The starting design was a 73-residue helical minibinder that lay with its first and third helices against a loop and a neighboring helix of its target, an AAA domain-containing protein from Hyphomicrobiales. All structures and binding effects described here were computed, so they are plausible estimates and not measurements.

Target sequence: MTPKPTLVKTGSTAPLKNVAACLDVANRIIARPPGVDGLGVFFGPSGYGKSKASLFLQNKLDAIYVEVFDFWTRKLFVEALLAELEVAPRGTIGAMMQQAIRLLKDAPNRLLIIDEADKLVDKNMIELVRDIYKGAKIPVLLVGEERLPEKLAQYERCENRVTAFGMANPCDVGDARVLGQLYQPQLEIADDLLGHIVSETRGVASRIVTTLAEVGQFCRTHGHTAIDKSAYSGAVFTGRPPRRGR

Starting binder sequence: SEEARRDRQRLNELFFELRDLVDNGASEEEIRAVFLQILALVERMIEKGTLNPGFYDIAINTYDDLMEAKYGQ

A model of the two together, with the target as the first chain:
Amino acid sequence: MTPKPTLVKTGSTAPLKNVAACLDVANRIIARPPGVDGLGVFFGPSGYGKSKASLFLQNKLDAIYVEVFDFWTRKLFVEALLAELEVAPRGTIGAMMQQAIRLLKDAPNRLLIIDEADKLVDKNMIELVRDIYKGAKIPVLLVGEERLPEKLAQYERCENRVTAFGMANPCDVGDARVLGQLYQPQLEIADDLLGHIVSETRGVASRIVTTLAEVGQFCRTHGHTAIDKSAYSGAVFTGRPPRRGR
Amino acid sequence: SEEARRDRQRLNELFFELRDLVDNGASEEEIRAVFLQILALVERMIEKGTLNPGFYDIAINTYDDLMEAKYGQ
């Protein structure tokens, strides 16, 4: 029996805001009304935690997750899709495509997540996604960078299937607290330090995580189990290169 | 993660290098050396859980396709 995806409330703890936003788009295309197409787009700047949100959804919803590589061809995309469906990729691209569509069709409410979807658009490969959707009628979430919706506009047949959008936003202090608990569970990090980190990183999740690793190392070196802004003398990773000069 | 991002970038570089070597008629030994680096990286990424285990076979298929396209095998 193929499990039916549900409109599941995420667990007992507050999720990262971008995880919640990603889940909202996914739920909208899964629970779409009859006659509404099921492509969704979750997009935003690099480093905002889109891939982490997508992987959370993969685990929570038992979704199929495909992350596109720069070197991929049409054949490699279809092979990777079959690998995620736990089928050895064999035969012509056409045969493999039909097999993937049949497998996906057997689970019509199972979400397919395509991360780094910009790379399919840039390579003129996004029509493969339209073909999969036509054949399988499953919900498909495209995850990409800030310009993904603009790029999709060039492909009217695919764009016309998009019925939900979500944007990844900068992290706030609440998000930084969740990240601190996740990556530095041994530390009590005060909100004034978390606020400082959010401000200096401009809420970029990857920079916050990098800085939390630095905070962890600082605390191990100095024997701290709790840390606030005044006690932390280490760097905050802003993403700006070091400046020459004074 | 940062390590995962670096691994993905390195894998991209190795696959592009492989294609360049085949396209430029490099020796079989040279081509195979890059292919073995690809397999080693793929294996490490699979062990870390950052790449689907099926990518081992995908890497082999890619190598075979490149060699077949160039040499008709």
């Amino acid at each position: 029996m193929t499990p039916k995806p549900t409109l599941v409330k995420t667990g007992s703890t507050a999720p990262l805001k971008n995880v919640a936003a990603c889940l909202d788009v996914a739920n909208r295309i899964i629970a779409r009304p009859p006659g509404v197409d099921g492509l969704g787009v979750f997009f935003g700047p690099s480093g905002y935690g889109k891939s982490k949100a997508s992987l959370f959804l993969q685990n929570k919803l038992d979704a199929i997750y495909v992350e596109v590589f720069d070197f991929w061809t049409r054949k490699l995309f279809v092979e990777a899709l079959l690998a995620e469906l736990e089928v050895a990729p064999r035969g012509t691209i056409g045969a493999m495509m039909q097999q993937a569509i049949r497998l996906l069709k057997d689970a019509p409410n199972r979400l397919l997540i395509i991360d780094e979807a910009d790379k399919l658009v840039d390579k003129n490969m996004i029509e493969l996604v339209r073909d999969i959707y036509k054949g399988a009628k499953i919900p498909v979430l495209l995850v990409g960078e800030e310009r993904l919706p603009e790029k999709l506009a060039q492909y009217e047949r695919c764009e016309n299937r998009v019925t939900a959008f979500g944007m990844a936003n900068p992290c706030d202090v609440g998000d930084a607290r969740v990240l601190g608990q996740l990556y530095q569970p041994q530390l009590e990090i005060a909100d004034d330090l978390l606020g400082h980190i959010v401000s200096e990183t401009r809420g970029v999740a990857s920079r916050i995580v990098t800085t939390l690793a630095e905070v962890g190392q600082f605390c191990r070196t100095h024997g701290h189990t709790a840390i606030d802004k005044s006690a932390y003398s280490g760097a905050v990773f802003t993403g700006r290169p070091p400046r020459r000069g004074r | 993660s940062e390590e995962a991002r670096r691994d993905r970038q390195r894998l991209n570089e190795l696959f592009f290098e492989l294609r360049d070597l085949v396209d430029n008629g490099a020796s079989e030994e040279e081509i195979r050396a890059v292919f073995l680096q690809i397999l080693a990286l793929v294996e490490r990424m699979i062990e870390k859980g950052t790449l689907n285990p099926g990518f081992y076979d995908i890497a082999i298929n890619t190598y075979d396709d490149l060699m077949e396209a160039k040499y008709g095998q």

Helix 1 of the binder followed the target loop that carries F69, D70 and F71. Binder residues L11, F15 and F16 gathered around the ring of target F71, while N12 and R19 hydrogen-bonded to the loop and R8 formed a salt bridge with target E67. Further along the binder, L51 and F55 rested against target F69, and N52, I58 and D65 met the target helix running from K75 to E84.

## Candidate 1: N12I

N12I was strongly disfavored by the calculation. In the parent, the running best against which each candidate was judged, N12 in helix 1 hydrogen-bonded to target D70 and to the backbone of D70 and F71. With isoleucine, the binder could not be placed reliably. An asparagine amide can both donate and accept hydrogen bonds, whereas a hydrocarbon side chain does neither, so the edit probably left polar groups on the target loop without partners.

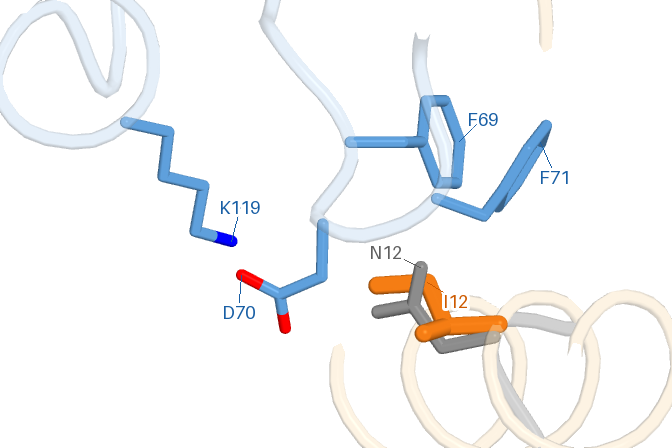
N12I is overlaid on the parent's pose near target F69, D70, F71 and K119, with the old side chain gray, the new one orange and target residues blue. Each close-up shows one of several predicted models, with close polar atoms joined by dashes; the description keeps to bonds found in a majority of the models.

## Candidate 2: I58H/T62I

The pair I58H/T62I was predicted to bind much worse. Both positions lay in binder helix 3, where I58 had leaned on target E79 and T62 had only grazed target L76. Histidine brought a polar ring and isoleucine extra nonpolar bulk, but no dependable pose emerged to show which was the problem.

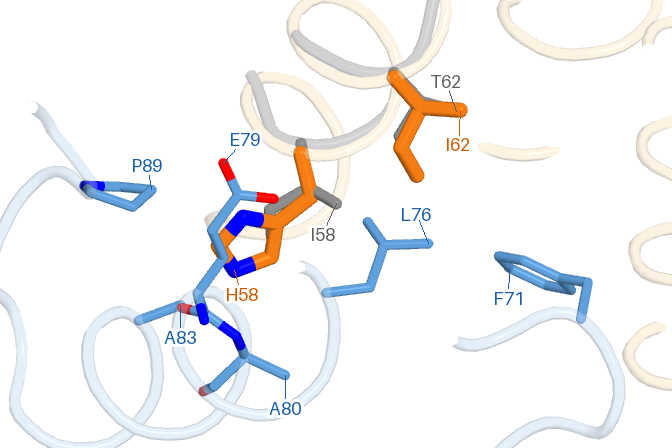
I58H/T62I is overlaid on the parent's pose beside target F71, L76, E79, A80, A83 and P89.

## Candidate 3: F16R/R19T

With F16R/R19T, predicted binding fell steeply. In helix 1 of the parent, F16 covered target D70 and F71, and R19 reached the F71 backbone with a hydrogen bond. The candidate had no well-defined placement. Losing an aromatic surface and shortening the arginine could each have loosened the hold on F71.

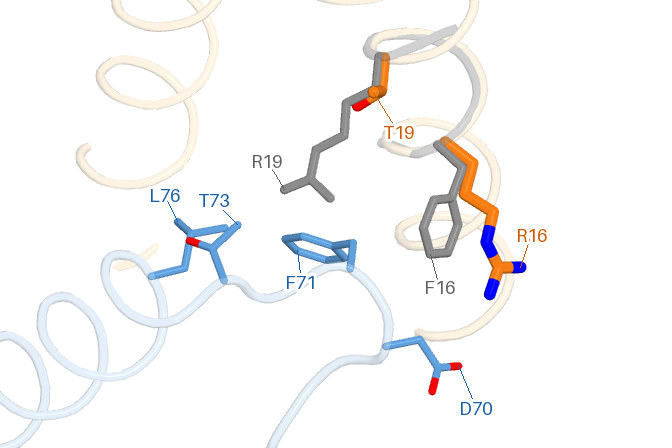
F16R/R19T is superimposed on the parent's pose with target D70, F71, T73 and L76.

## Candidate 4: F16E/I58F

The calculation heavily disfavored F16E/I58F and gave it no trustworthy pose. Glutamate put a negative charge where binder F16 had touched the acidic target D70, which could be repulsive. Phenylalanine may also have been too large for the space I58 occupied against target E79. The two effects could not be separated.

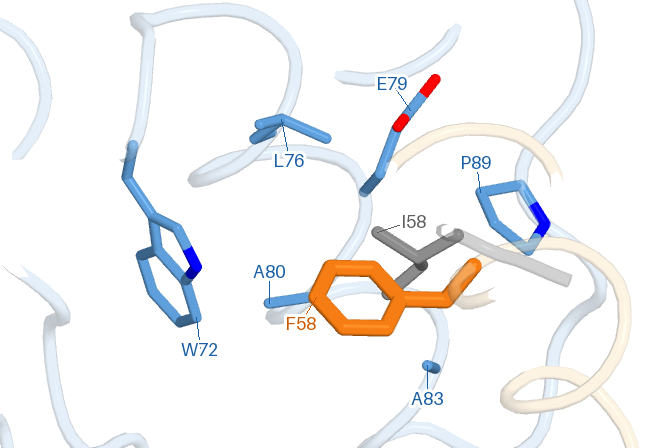
I58F is shown with target W72, L76, E79, A80, A83 and P89.

## Candidate 5: F16M/T62L

F16M/T62L also came out far below the parent in predicted binding, with its position on the target unresolved. Methionine kept binder position 16 nonpolar but lacked the flat ring that had lain against target D70 and F71. Leucine enlarged a side chain at the fringe of target L76. Nonpolar character alone may not have been enough at 16, although T62L could equally have been responsible.

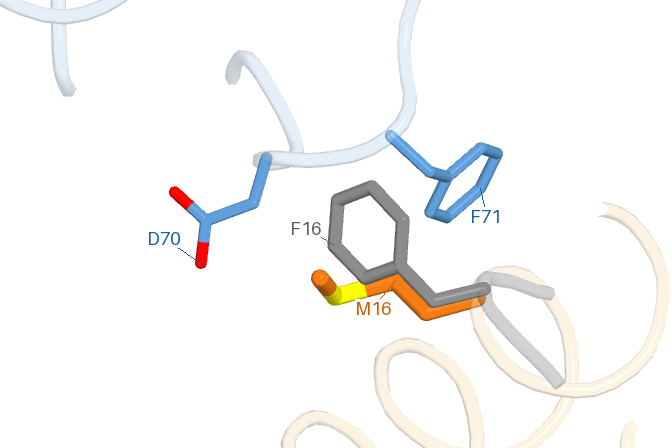
F16M is shown beside target D70 and F71.

## Candidate 6: F55H

On its own, F55H was sharply disfavored by the calculation. F55 in helix 3 had nestled against target F69 and W72, and the histidine version found no convincing pose. Histidine is aromatic, but it is smaller and much more polar than phenylalanine. Burying its ring nitrogens among hydrophobic neighbors was probably costly.

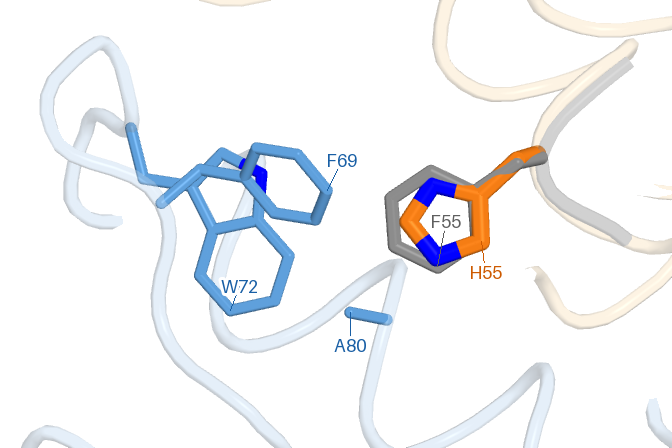
F55H is shown among target F69, W72 and A80.

## Candidate 7: D64K

D64K was predicted to bind better and became the new parent. Neither aspartate nor lysine at this helix 3 position made a lasting contact with the target, though binder I58 now also touched target P89. Reversing the charge might have suited the acidic residues on this face of the target, or subtly altered the binder's own helix. The contacts did not establish a cause.

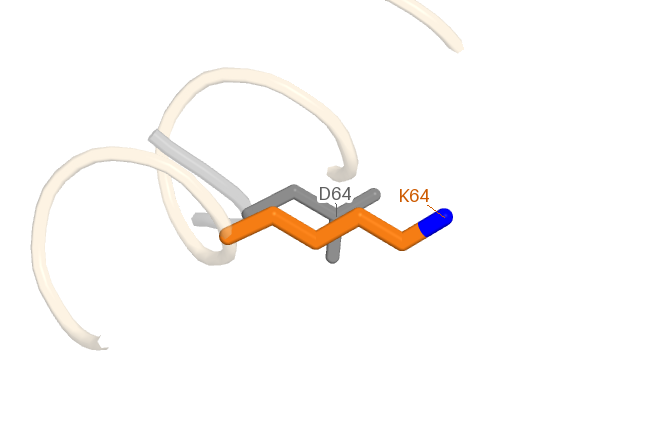
D64K is shown with no target residue near enough to be drawn.

## Candidate 8: L51I

The calculation disfavored L51I, and the parent carrying D64K was kept. Leucine and isoleucine in this binder loop both rested on target F69. Elsewhere, binder R8 came close to target K119, bringing like charges together. Isoleucine branches nearer the backbone, so it may have nudged the binder into a less comfortable fit even though the local contact survived.

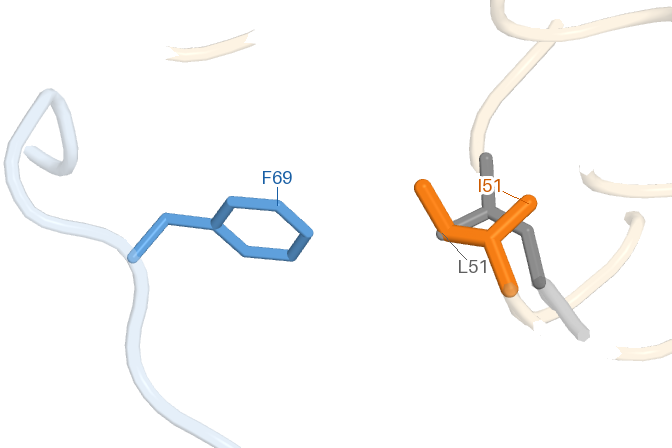
L51I is shown next to target F69.

## Candidate 9: N12L

Predicted binding was far worse for N12L, which had no reliable pose. The parent's N12 sat against target D70 and F71 and hydrogen-bonded to the backbone of both. Leucine is close to asparagine in size and shape, yet it fared poorly, as isoleucine had. Together the two results suggested that the polar amide mattered more than simply filling the space.

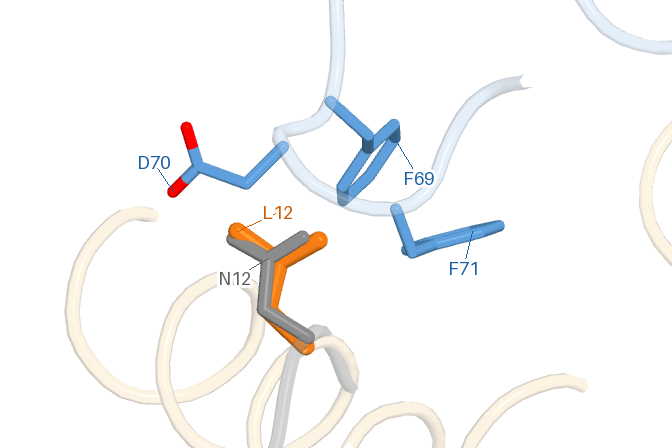
N12L is overlaid on the parent's pose by target F69, D70 and F71.

## Candidate 10: R8Y/N52I

R8Y/N52I was disfavored by a wide margin in the calculation. In the parent, R8 of helix 1 paired with target E67, hydrogen-bonded to its backbone and lay along F69. N52, in the binder loop, hydrogen-bonded to the backbone of target A83 and touched E84. The edits removed both the charge and the amide, and either loss could explain why the placement became uncertain.

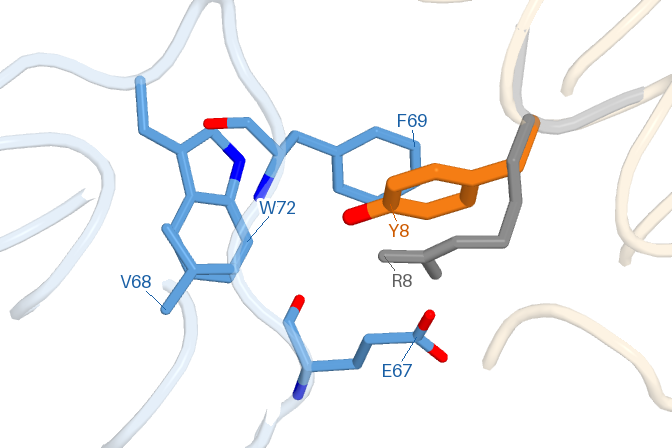
R8Y is superimposed on the parent's pose near target E67, V68, F69 and W72.

## Candidate 11: F15M

The single edit F15M was predicted to bind much worse. Methionine still touched target F71 from helix 1, as phenylalanine had, so the contact partners did not explain the drop. A plausible reading is that a rigid ring supported F71 better than a thin, flexible chain could.

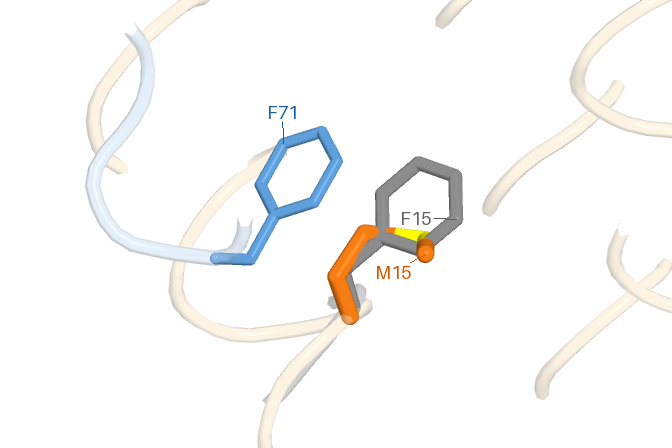
F15M is shown against target F71.

## Candidate 12: L11M

For L11M, the calculation was strongly unfavorable. L11 in helix 1 had touched both target F69 and F71, whereas the methionine candidate could not be positioned with confidence. Both side chains are hydrophobic, which pointed to shape: the compact fork of leucine probably fitted against the rings in a way that an unbranched chain did not.

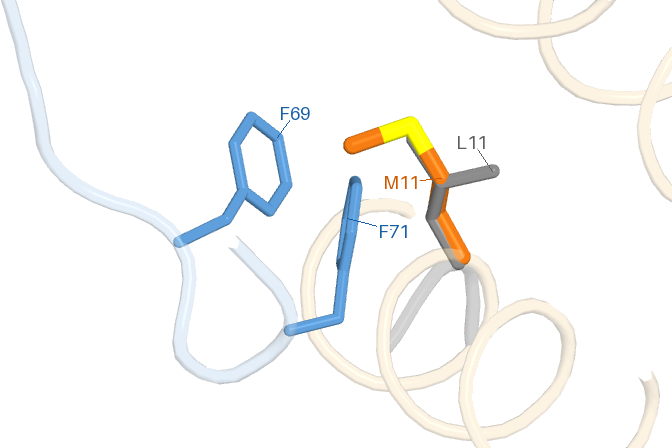
L11M is overlaid on the parent's pose with target F69 and F71.

## Candidate 13: R8W/F16R

R8W/F16R was expected to bind far worse than the parent, and its pose was left unsettled. Tryptophan could not reproduce the salt bridge from binder R8 to target E67. Arginine at 16 might in principle have paired with target D70, but it gave up the ring against F71. As before, neither position was tested alone.

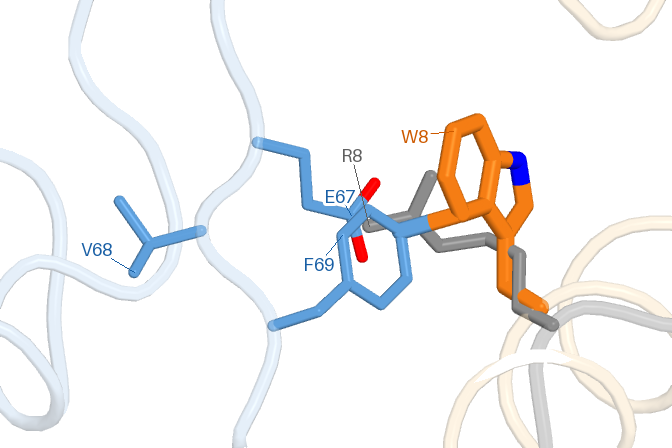
R8W is shown with target E67, V68 and F69.

## Candidate 14: F55Y

The calculation came down heavily against F55Y. In this parent, F55 touched target W72 and A80, while tyrosine touched F69 and W72. On the other binding helix, R19 lost its hydrogen bond to the target F71 backbone. The added hydroxyl may have forced the ring to reseat and disturbed the wider interface. Along with F55H, this suggested a site intolerant of polar atoms on the ring.

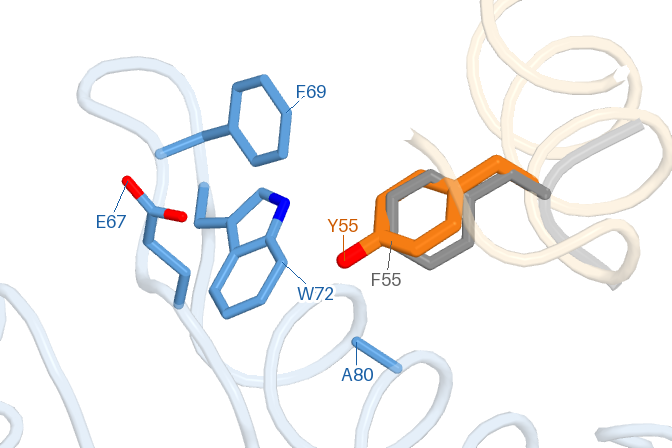
F55Y is shown among target E67, F69, W72 and A80.

## Candidate 15: F15Y/K48A

F15Y/K48A was favored by the calculation, and both edits joined D64K in the parent. Tyrosine at binder position 15 kept the aromatic contact with target F71, consistent with the idea that a ring suited this spot. Position 48, in helix 2, had no persistent target contact as either lysine or alanine. The contacts did not explain the gain, and neither edit could be credited individually.

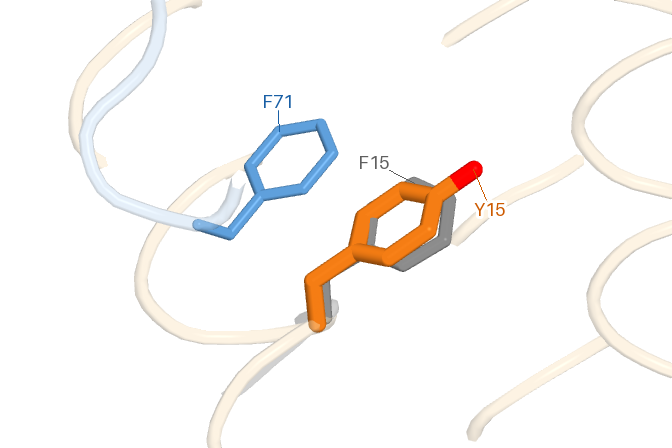
F15Y is shown beside target F71.

## Candidate 16: M45F

A large loss in predicted binding followed M45F. M45 in helix 2 had only brushed target F69, and phenylalanine made no stable target contact at all. The binder shifted, so that R8 lost its packing and backbone hydrogen bond with target E67, and L11 came away from F69. The bulkier ring may have disturbed how the binder's helices fitted together and met the target.

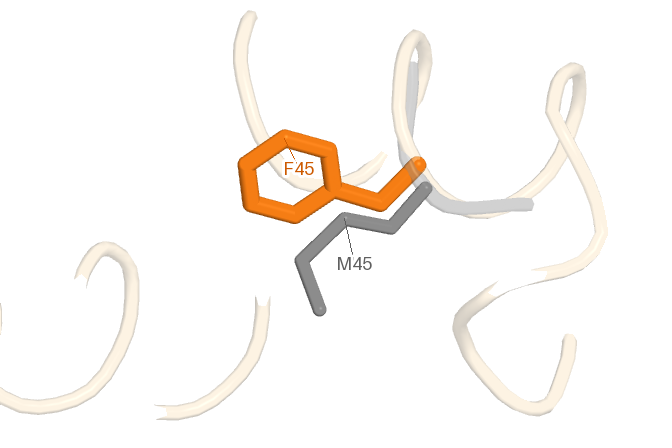
M45F is shown with the old binder laid onto the new pose and no target residue close enough to be drawn.

## Candidate 17: R19F

R19F was predicted to bind better and was carried forward into the parent. Arginine in helix 1 had hydrogen-bonded to the backbone of target F71, whereas phenylalanine packed against that residue. With L11, Y15 and F16 already around F71, another ring probably enclosed it more fully. That packing appeared to be worth more than a hydrogen bond from a long, mobile side chain.

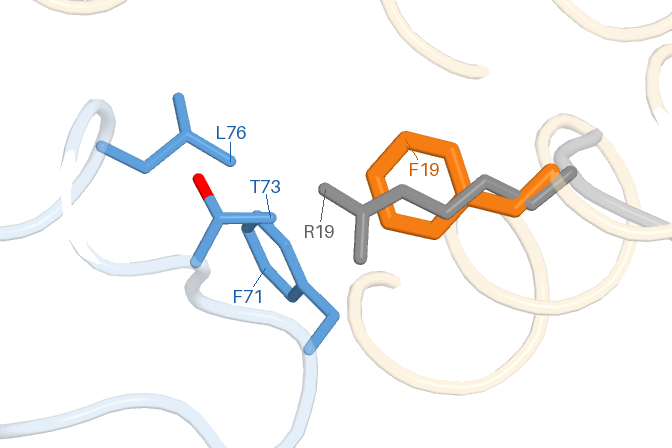
R19F is shown near target F71, T73 and L76.

## Candidate 18: F19L

The calculation strongly disfavored F19L, so phenylalanine stayed. Leucine did not maintain the contact that binder F19 had made with target F71, and it found no other partner. Being shorter than both phenylalanine and arginine, it probably lacked the reach this position needed.

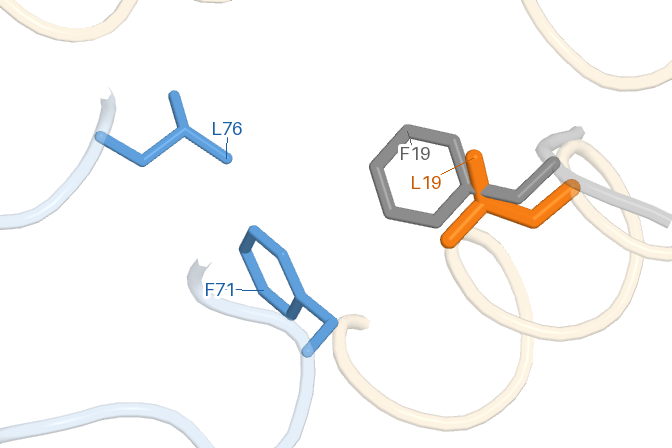
F19L is shown with target F71 and L76.

## The final design

The best design was candidate 17, which combined F15Y/R19F/K48A/D64K. It was predicted to bind far better than the starting design, and its interface was modelled with confidence.

Final binder sequence: SEEARRDRQRLNELYFELFDLVDNGASEEEIRAVFLQILALVERMIEAGTLNPGFYDIAINTYKDLMEAKYGQ

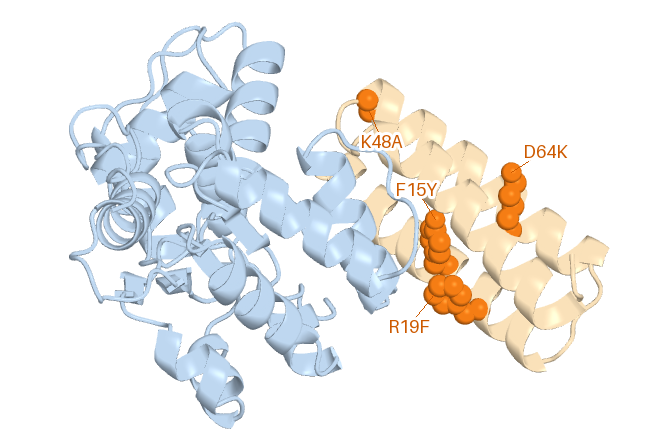
The whole final complex is shown with the target pale blue, the binder pale orange and side chains that differ from the start as orange spheres.

## What this target wanted

The predictions favored a close-fitting, largely aromatic enclosure for target F71: leucine at binder position 11, a ring at 15 and phenylalanine at 19. F16 belonged to the same cluster, though it was only ever replaced alongside other edits. The neighboring patch of target F69, W72 and A80 was best served by leucine at 51 and an unmodified phenylalanine at 55.

Among the polar contacts, the predictions most clearly favored asparagine at 12, bonded to target D70 and the loop backbone. Keeping R8 against target E67, N52 against A83 and E84, and I58 against E79 and P89 also looked prudent, on the weaker evidence of paired edits. The salt bridge from binder D65 to target K75 was retained but never tested. Away from the interface, K64 was favored for unclear reasons, and A48 only in combination with Y15.

The calculations argued against aliphatic side chains at 12, methionine at 11 or 15, leucine at 19, a bulky ring at 45, isoleucine at 51 and polar rings at 55. At the hydrophobic positions, they favored the particular shape and reach of a side chain over hydrophobicity alone.